# Fitting a nanobody to a MORN repeat-containing protein

The surface that this nanobody covers on its target, a MORN repeat-containing protein, is a stretch of β-strands bordered by loops. The strands display tyrosines among charged side chains, while the loops offer prolines and acidic residues. All structures and binding outcomes here are computed, not measured.

Target sequence: MNHYDPHANYDVNYQGRKVGELRKGRYFEGTWEVGYMDGEVFHYNGKPRGKREHLTLTRDDPPGEWTQFELVLQEAEQA

Starting nanobody: EVQLVESGGGVVQPGGSLRLSCVASRIILSIHNVAWYRQTPGNQRDWLATITSRGILYYADSVKGRFTVSRDNAKNTVYLQMNSLRPEDTALYYCRDVIFAYWGQGTLVTVSS

The predicted pose of the binder on its target:
């Protein structure tokens, strides 16, 4: 499945390396929540600085510096 | 492990200047996008400035004209030159790798009259 599920958790990868997590639409770098997904609009550091197309996240922060990330579905964890 | 270490903070009077340094271990800063942020208690970190791996500079409107980012590749160091400091610039200042989210511990700048 290549569609985005807003209720799922994803690794956010840059060129195969994990750089953050998108957990049920909330974006974390380490323990810091620094963004969130609002539909297809990605908010980063309090501003609408990105977009999502399927499982590709593109961030424009700083302005004019577009960087692409991959969303990779995390498997469910057992407690 | 990768560490970023900020230094150069201190106490200055309004109108004064400071130069902050960001030194990295185990990564080469010249191939990274490096940004400066600041944070006051109870608030999110505010982005201030970025120097890209290509050397392109970006500034937040709040500091444009007063702050300058530069890089010394031989020293693996990124600098933040802060001029015309104001009391509202008082904060803990952090550098980070924008893409890989490496953060330093911060260096405190206090601007007091």
């Amino acid at each position: 499945m290549n569609h985005y599920d807003p209720h799922a958790n994803y690794d956010v990868n840059y060129q195969g390396r994990k750089v953050g997590e998108l957990r049920k639409g909330r974006y974390f770098e380490g323990t810091w929540e620094v963004g969130y997904m609002d539909g297809e609009v990605f908010h980063y550091n309090g501003k609408p600085r990105g977009k999502r197309e399927h499982l590709t996240l593109t961030r424009d922060d700083p302005p004019g510096e577009w960087t692409q990330f991959e969303l990779v579905l995390q498997e469910a964890e057992q407690a | 492990e990768v560490q970023l270490v900020e230094s150069g903070g201190g106490v200055v009077q309004p109108g004064g200047s400071l130069r902050l340094s960001c030194v990295a271990s185990r990564i080469i800063l010249s191939i990274h996008n490096v940004a400066w942020y600041r944070q006051t208690p109870g608030n999110q970190r505010d982005w201030l400035a970025t120097i890209t791996s290509r050397g392109i500079l970006y500034y937040a409107d709040s500091v444009k004209g007063r702050f300058t980012v530069s890089r010394d590749n031989a020293k693996n160091t990124v600098y933040l030159q802060m001029n015309s400091l104001r009391p509202e610039d008082t904060a803990l200042y952090y550098c980070r790798d924008v893409i890989f989210a490496y953060w330093g511990q911060g260096t405190l700048v206090t601007v007091s009259s």

Numbering runs sequentially along each chain and follows no antibody scheme. Target residues are labeled as such, and all others belong to the binder.

At the start, CDR3 lies across the strands, CDR2 meets the loop bearing target Pro62 and Glu65, and framework Tyr37 and Arg45 reach target Asn45 and Trp32, respectively. Each variant is built on, and compared with, the best design so far, called the parent.

## 1. I99E

The predicted effect of I99E on binding is unfavorable. In CDR3, Ile99 rests against target Tyr14 and Thr67, whereas the glutamate variant has no reliable placement. Putting a charge in this nonpolar contact may carry a desolvation cost that this parent cannot offset. The starting design is kept.

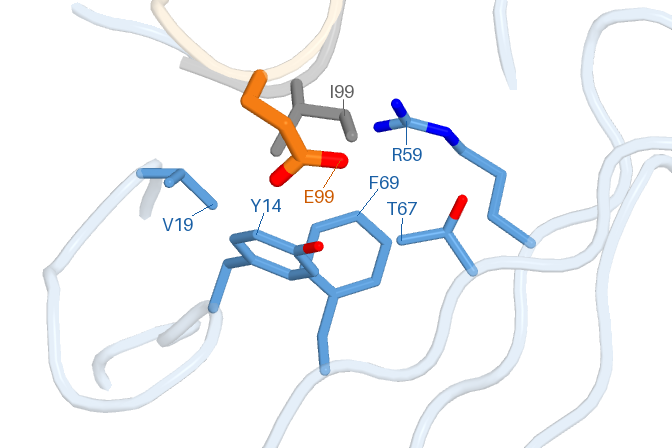
I99E overlaid on the parent's pose, with the old side chain gray, the new one orange, and target Tyr14, Val19, Arg59, Thr67 and Phe69 blue. Each close-up shows one of several predicted models, with close polar atoms joined by dashes; a bond that most other predictions lack is treated as absent in the text.

## 2. I56M

With I56M, the binder's modelled hold on the target is neither tighter nor looser. Ile56 in CDR2 only grazes target Glu65, and methionine makes no lasting contact. The position seems too peripheral for an exchange of nonpolar side chains to matter, and the change is dropped.

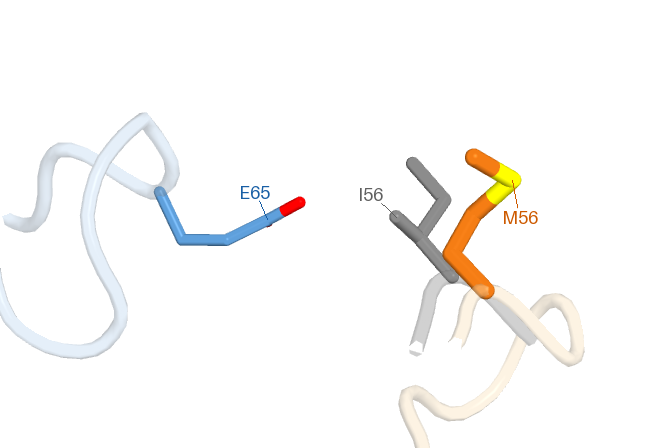
I56M beside target Glu65.

## 3. Y58I+V98D+I99Q

The Y58I+V98D+I99Q variant is predicted to form a weaker complex than the parent. In CDR2, Tyr58 lies against target Pro62 and hydrogen-bonds to target Glu65. In CDR3, the Val98 backbone bonds to target Arg59, and Ile99 touches target Tyr14 and Thr67.

The variant cannot be placed with confidence. Losing the tyrosine and making two nonpolar residues polar could both contribute, but their effects cannot be separated. The parent stands.

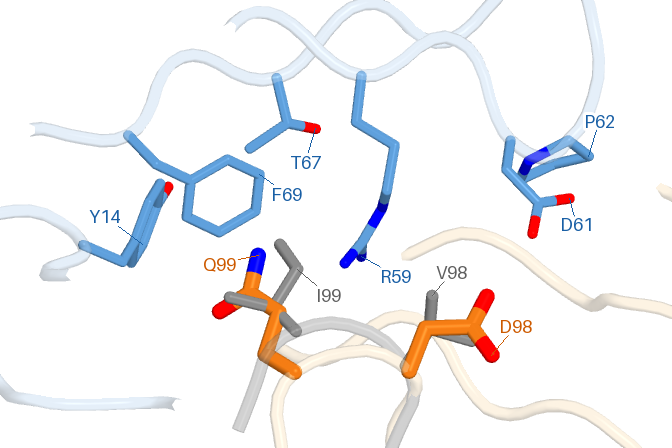
I99Q and V98D overlaid on the parent's pose, near target Tyr14, Arg59, Asp61, Pro62 and Thr67.

## 4. F100H

The calculation points to a probable loss of affinity for F100H. Phe100 in CDR3 sits against target Tyr14 and Arg17, and with histidine no dependable binding arrangement emerges. A phenyl ring suits both an aromatic neighbor and the flat face of an arginine, and the smaller, more polar imidazole is presumably a poorer match. Phe100 stays.

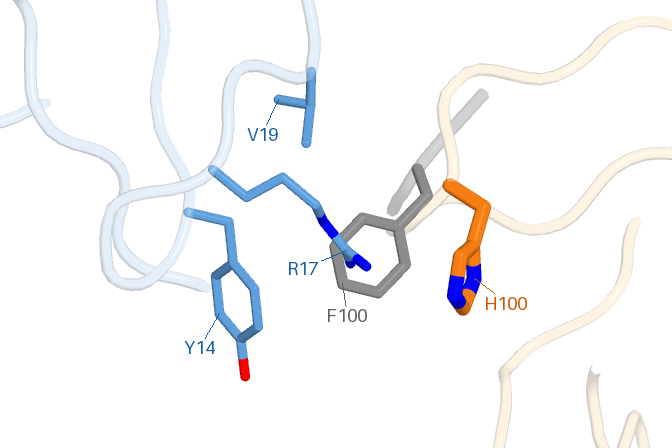
F100H with target Tyr14, Arg17 and Val19.

## 5. T50F+R96K+I99K

It would seem that T50F+R96K+I99K leaves predicted affinity about where it was. In CDR2, Phe50 keeps threonine's contact with target Pro62 and extends to target Asp61. In CDR3, Lys96 reproduces arginine's salt bridge to target Glu29 and hydrogen bond to target Tyr44. Lys99 preserves the packing against target Tyr14 and Thr67 and adds a hydrogen bond to the latter, while Ala101 now touches target Val19.

The lysines appear to stand in adequately, one through its charge and the other through its hydrocarbon stem. The extra contacts bring no net gain, so the parent is retained.

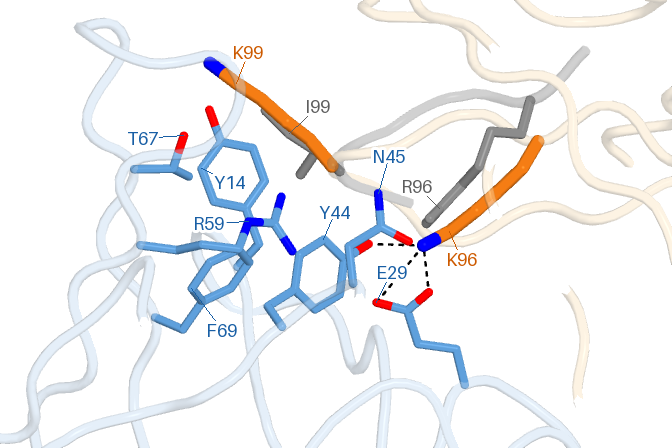
I99K and R96K with target Tyr14, Glu29, Tyr44 and Thr67.

## 6. T50S+I99E+A101N

The T50S+I99E+A101N form is predicted to grip the target more tightly. Ala101 in CDR3 simply rests on target Glu29. Asn101 keeps that contact and hydrogen-bonds to target Tyr27, Glu29 and Arg59 and to the backbone of target Val19. Glu99 still lies against target Tyr14, while Ser50 only brushes target Pro62.

Elsewhere, Ala35 replaces Tyr58 against target Pro62. Gln44 and the Arg45 backbone engage target Asn45, as Tyr37 loses its hydrogen bond there and Arg45 leaves target Trp32.

An amide both donates and accepts hydrogen bonds, so Asn101 may explain why I99E, unfavorable alone, is accommodated here, although its share is not isolated. All three changes pass into the new parent.

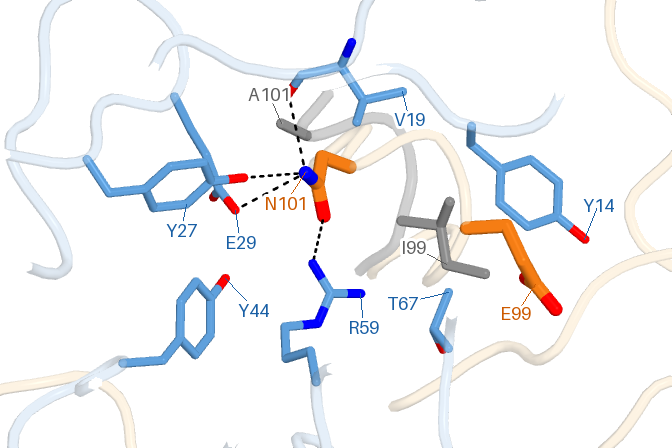
I99E and A101N with target Tyr14, Val19, Tyr27, Glu29 and Arg59.

## 7. Y58K+Y102R

For Y58K+Y102R, the computed effect on binding is favorable. Tyr58 packs against target Gly64 and Glu65, which lysine only skims. In CDR3, Tyr102 gives up packing and a hydrogen bond with target Arg17, and its replacement brings a positive charge close to that same arginine.

These local contacts do not explain the gain. It may come from new hydrogen bonds joining Ser50 to target Glu65 and Glu99 to target Tyr14, although Ala35, Thr52 and Arg96 lose contacts with the target's proline-bearing loop. This variant becomes the parent.

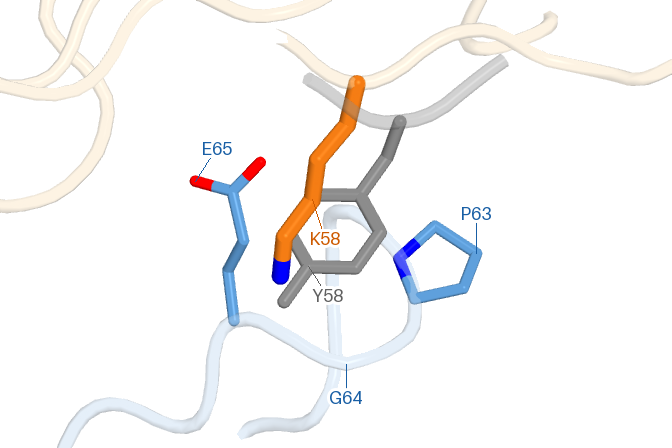
Y58K beside target Pro63, Gly64 and Glu65.

## 8. S50G+K58R+E99D

With S50G+K58R+E99D, the modelled hold is far looser, and no credible pose remains. Glycine removes the Ser50 hydroxyl that bonds to target Glu65, and aspartate shortens the side chain that reaches target Tyr14 and Thr67. Arginine preserves the charge of Lys58 near target Gly64 and Glu65. The two truncations are the likelier causes, but this variant cannot apportion the loss. None of the changes is kept.

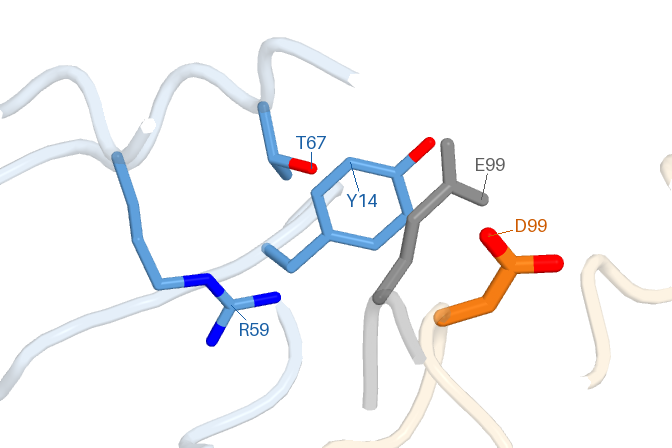
E99D overlaid on the parent's pose, with target Tyr14, Arg59 and Thr67.

## 9. F100M

The F100M complex is expected to be weaker than the parent's. Phe100 leans on target Tyr14 and Arg17, but Met100 lightly touches a different patch, target Val34, Tyr44 and Asn45. Glu99 also loses its hydrogen bond to target Tyr14. A flexible nonpolar chain apparently anchors the loop less well than a flat ring, and phenylalanine is retained.

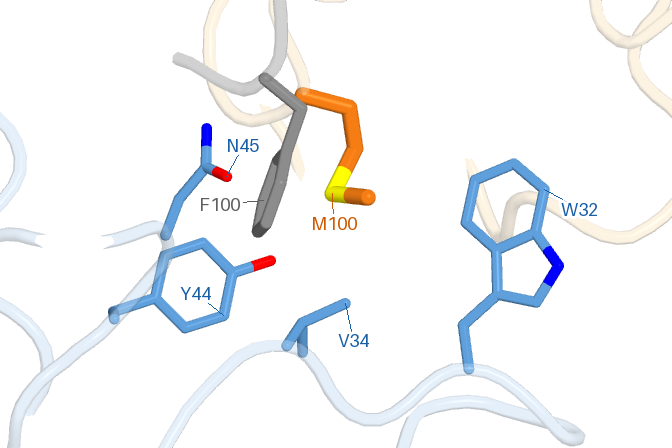
F100M with the parent overlaid on the new pose, near target Trp32, Val34, Tyr44 and Asn45.

## 10. S50G

S50G alone probably brings a large loss of affinity, according to the calculation. The hydroxyl that bonds to target Glu65 is gone, and the binder finds no convincing position. Earlier designs dock with threonine or phenylalanine here without that bond, so the empty space or added flexibility of glycine may also matter. This change could account for variant 8 by itself. Ser50 stays.

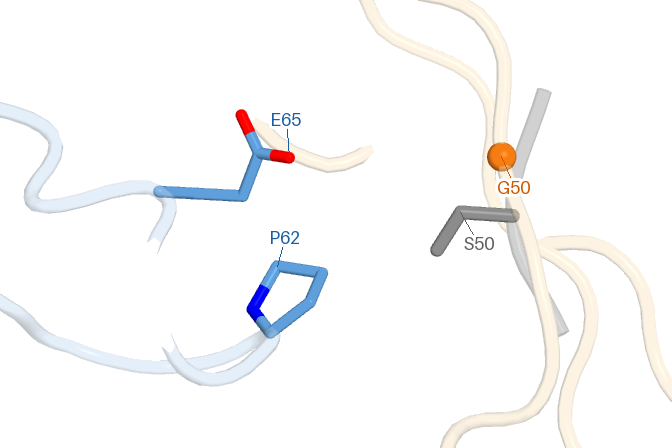
S50G with target Pro62 and Glu65.

## 11. R96G+N101Y

R96G+N101Y appears to leave predicted affinity much lower. In the parent, Arg96 forms a salt bridge with target Asp61 and a hydrogen bond with target Tyr44, while Asn101 links target Val19, Tyr27, Glu29 and Arg59. The variant has no trustworthy pose. Glycine cannot replace the arginine's bonds, and tyrosine may be too bulky for the asparagine's site, so either could be responsible. Both changes are discarded.

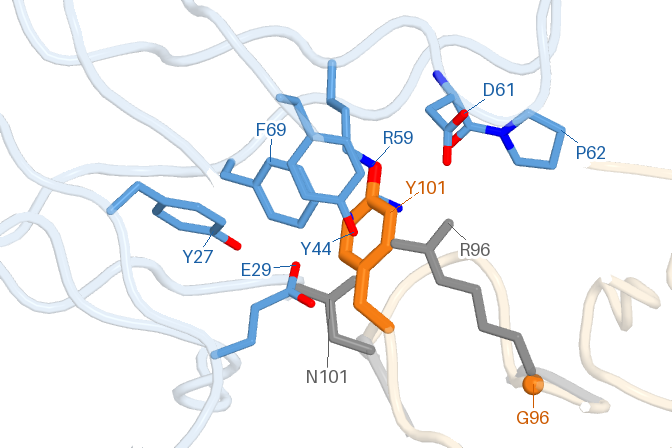
N101Y and R96G overlaid on the parent's pose, with target Tyr27, Glu29, Tyr44, Arg59 and Asp61.

## 12. F100G

The F100G form is predicted to grip far less tightly. Nothing is left of the side chain that meets target Tyr14 and Arg17, and the binder's placement becomes uncertain. The penalty is steeper than for histidine or methionine, which suggests that bulk helps here and that a nonpolar ring supplies it best. The parent is unchanged.

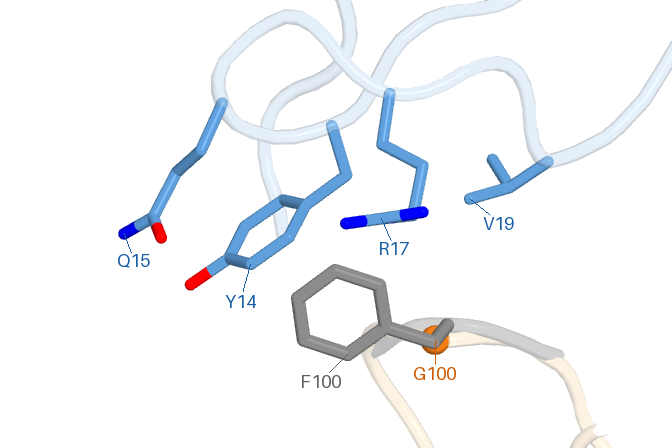
F100G overlaid on the parent's pose, with target Tyr14, Gln15, Arg17 and Val19.

## 13. H32R

The predicted effect of H32R on binding is favorable. His32 in CDR1 has no stable contact with the target, whereas the longer arginine just reaches target Tyr14. Lys58 settles against target Glu65, and Glu99 loses its hydrogen bond to target Tyr14. Added positive charge may suit this acidic target, but such small contact changes do not clearly explain the gain. Arg32 is carried forward in the new parent.

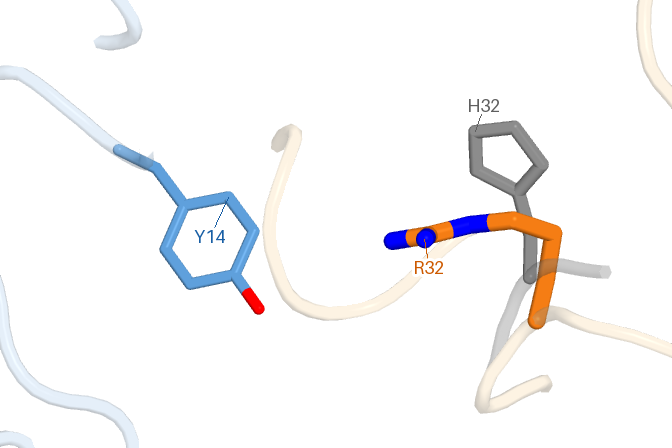
H32R beside target Tyr14.

## 14. E99G

With E99G, the computed hold is much looser. Glu99 packs against target Tyr14 and Thr67, while glycine makes only glancing contact with these and with target Val19, Arg59 and Phe69. Since isoleucine and lysine also pack here, the loss probably reflects the missing body of the side chain, or a floppier loop, more than the missing charge. Glu99 is retained.

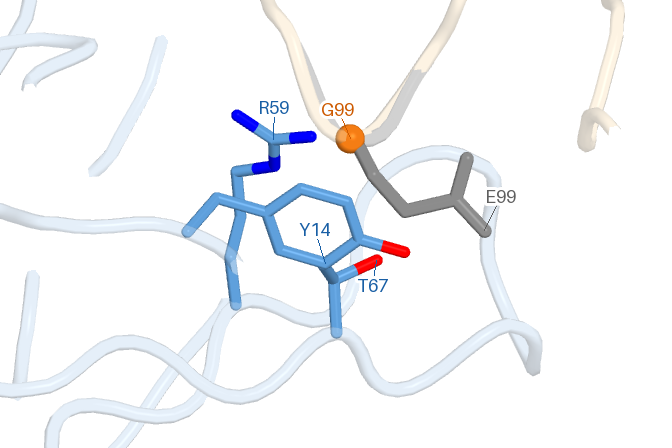
E99G with target Tyr14, Arg59 and Thr67.

## 15. R96G+V98T+F100S

The R96G+V98T+F100S complex is predicted to be far weaker than the parent's, and its geometry is unresolved. Position 96 loses the side chain that bonds to target Glu29, Asp61 and Tyr44. Threonine adds a hydroxyl where Val98 meets target Pro62, and serine removes the ring facing target Tyr14 and Arg17. Judging by F100G, losing the ring might suffice, so little can be concluded about V98T. The parent stands.

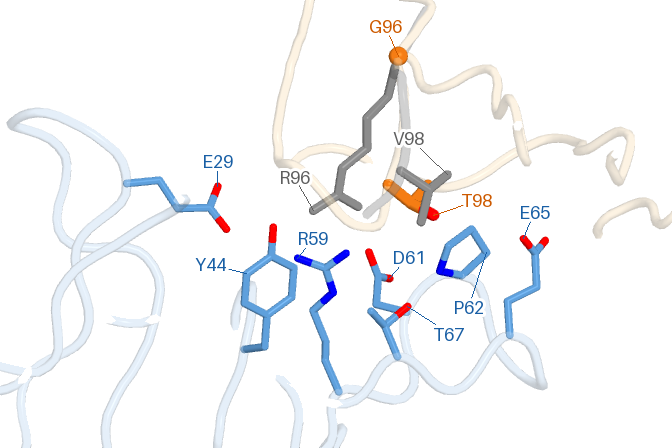
R96G and V98T overlaid on the parent's pose, with target Glu29, Tyr44, Arg59, Asp61 and Pro62.

## 16. E99V+N101E

For E99V+N101E, the model indicates a probable large loss of affinity, with no reliable docking. Valine has less reach than Glu99 toward target Tyr14 and Thr67. Glu101 lacks asparagine's hydrogen-bond donor and would place a negative charge beside target Glu29. Because position 99 accepts isoleucine in the starting design, N101E is the stronger suspect, though it is not tested alone. Neither change is kept.

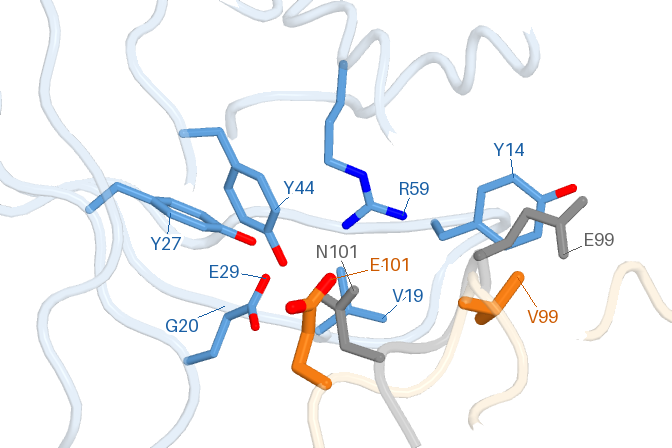
E99V and N101E overlaid on the parent's pose, with target Tyr14, Val19, Tyr27, Glu29 and Arg59.

## 17. R102Y

It would seem that the reversion R102Y leaves predicted affinity lower. Tyrosine removes the like-charge pairing with target Arg17 and restores packing and a hydrogen bond there, and Glu99 again bonds to target Tyr14. However, Asn101 loses its bond to target Tyr27 and its packing against target Glu29, and Lys58 no longer rests on target Glu65. A better local fit may therefore come at the expense of the wider interface. Arg102 stays.

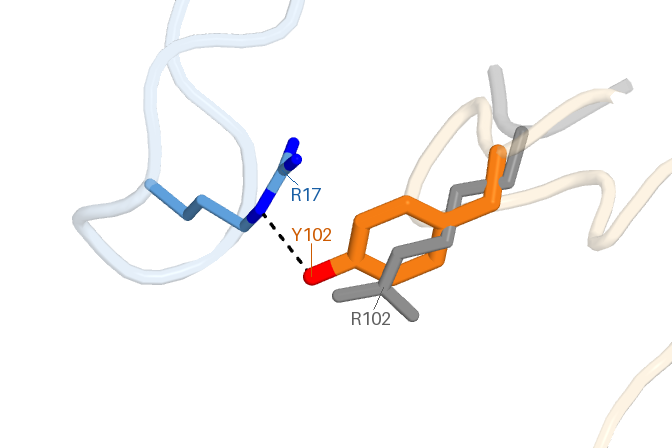
R102Y beside target Arg17.

## 18. S50R+R96E+E99G

The S50R+R96E+E99G form is expected to grip far less tightly, and it docks differently. Arg50 turns serine's hydrogen bond with target Glu65 into a salt bridge. Glu96, however, makes no lasting contact, plausibly because the arginine's former partners, target Glu29 and Asp61, repel it. Position 99 leaves target Tyr14 and Thr67 and bonds through its backbone to target Asn45. The new salt bridge evidently does not compensate, and the parent is kept.

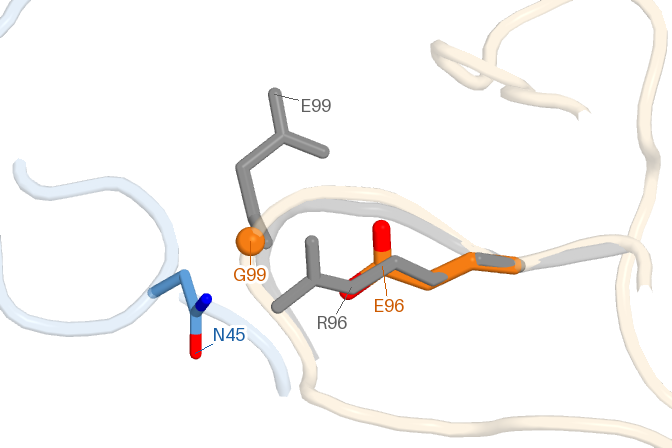
E99G and R96E with the parent overlaid on the new pose, showing target Asn45.

## The resulting design

The best design is variant 13, which carries H32R+T50S+Y58K+I99E+A101N+Y102R. Its predicted binding is far better than that of the starting nanobody, and its interface is modelled with moderate confidence.

Final sequence: EVQLVESGGGVVQPGGSLRLSCVASRIILSIRNVAWYRQTPGNQRDWLASITSRGILKYADSVKGRFTVSRDNAKNTVYLQMNSLRPEDTALYYCRDVEFNRWGQGTLVTVSS

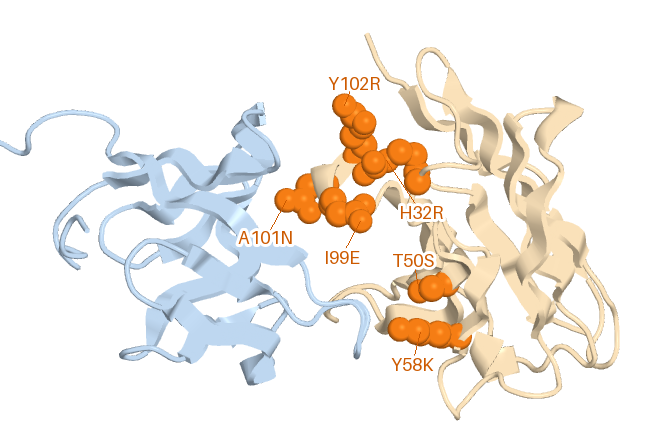
The final complex, with the target pale blue, the binder pale orange, and side chains that differ from the start as orange spheres.

## What this target wants from a binder

The predictions favor an interface centered on CDR3. Position 96 suits a long, positive side chain that reaches target Glu29 and Tyr44, with arginine also bridging to target Asp61. Val98 offers its backbone to target Arg59. Position 99 needs enough side chain to pack against target Tyr14 and Thr67, with glutamate's value depending on the accompanying changes. Phenylalanine is preferred at 100, against target Tyr14 and Arg17, and asparagine at 101 matches the polar cluster of target Tyr27, Glu29 and Arg59.

Around this core, the favored design places Ser50 and Lys58 by target Glu65, while framework Tyr37, Gln44, Arg45 and Trp47 meet the target's loops. Arginine is favored at 32 and 102, although its direct contacts do not show why.

The predictions argue against glycine at 50, 99 or 100. Less directly, from combined changes, they argue against removing or reversing the charge at 96 and against a bulky or acidic residue at 101.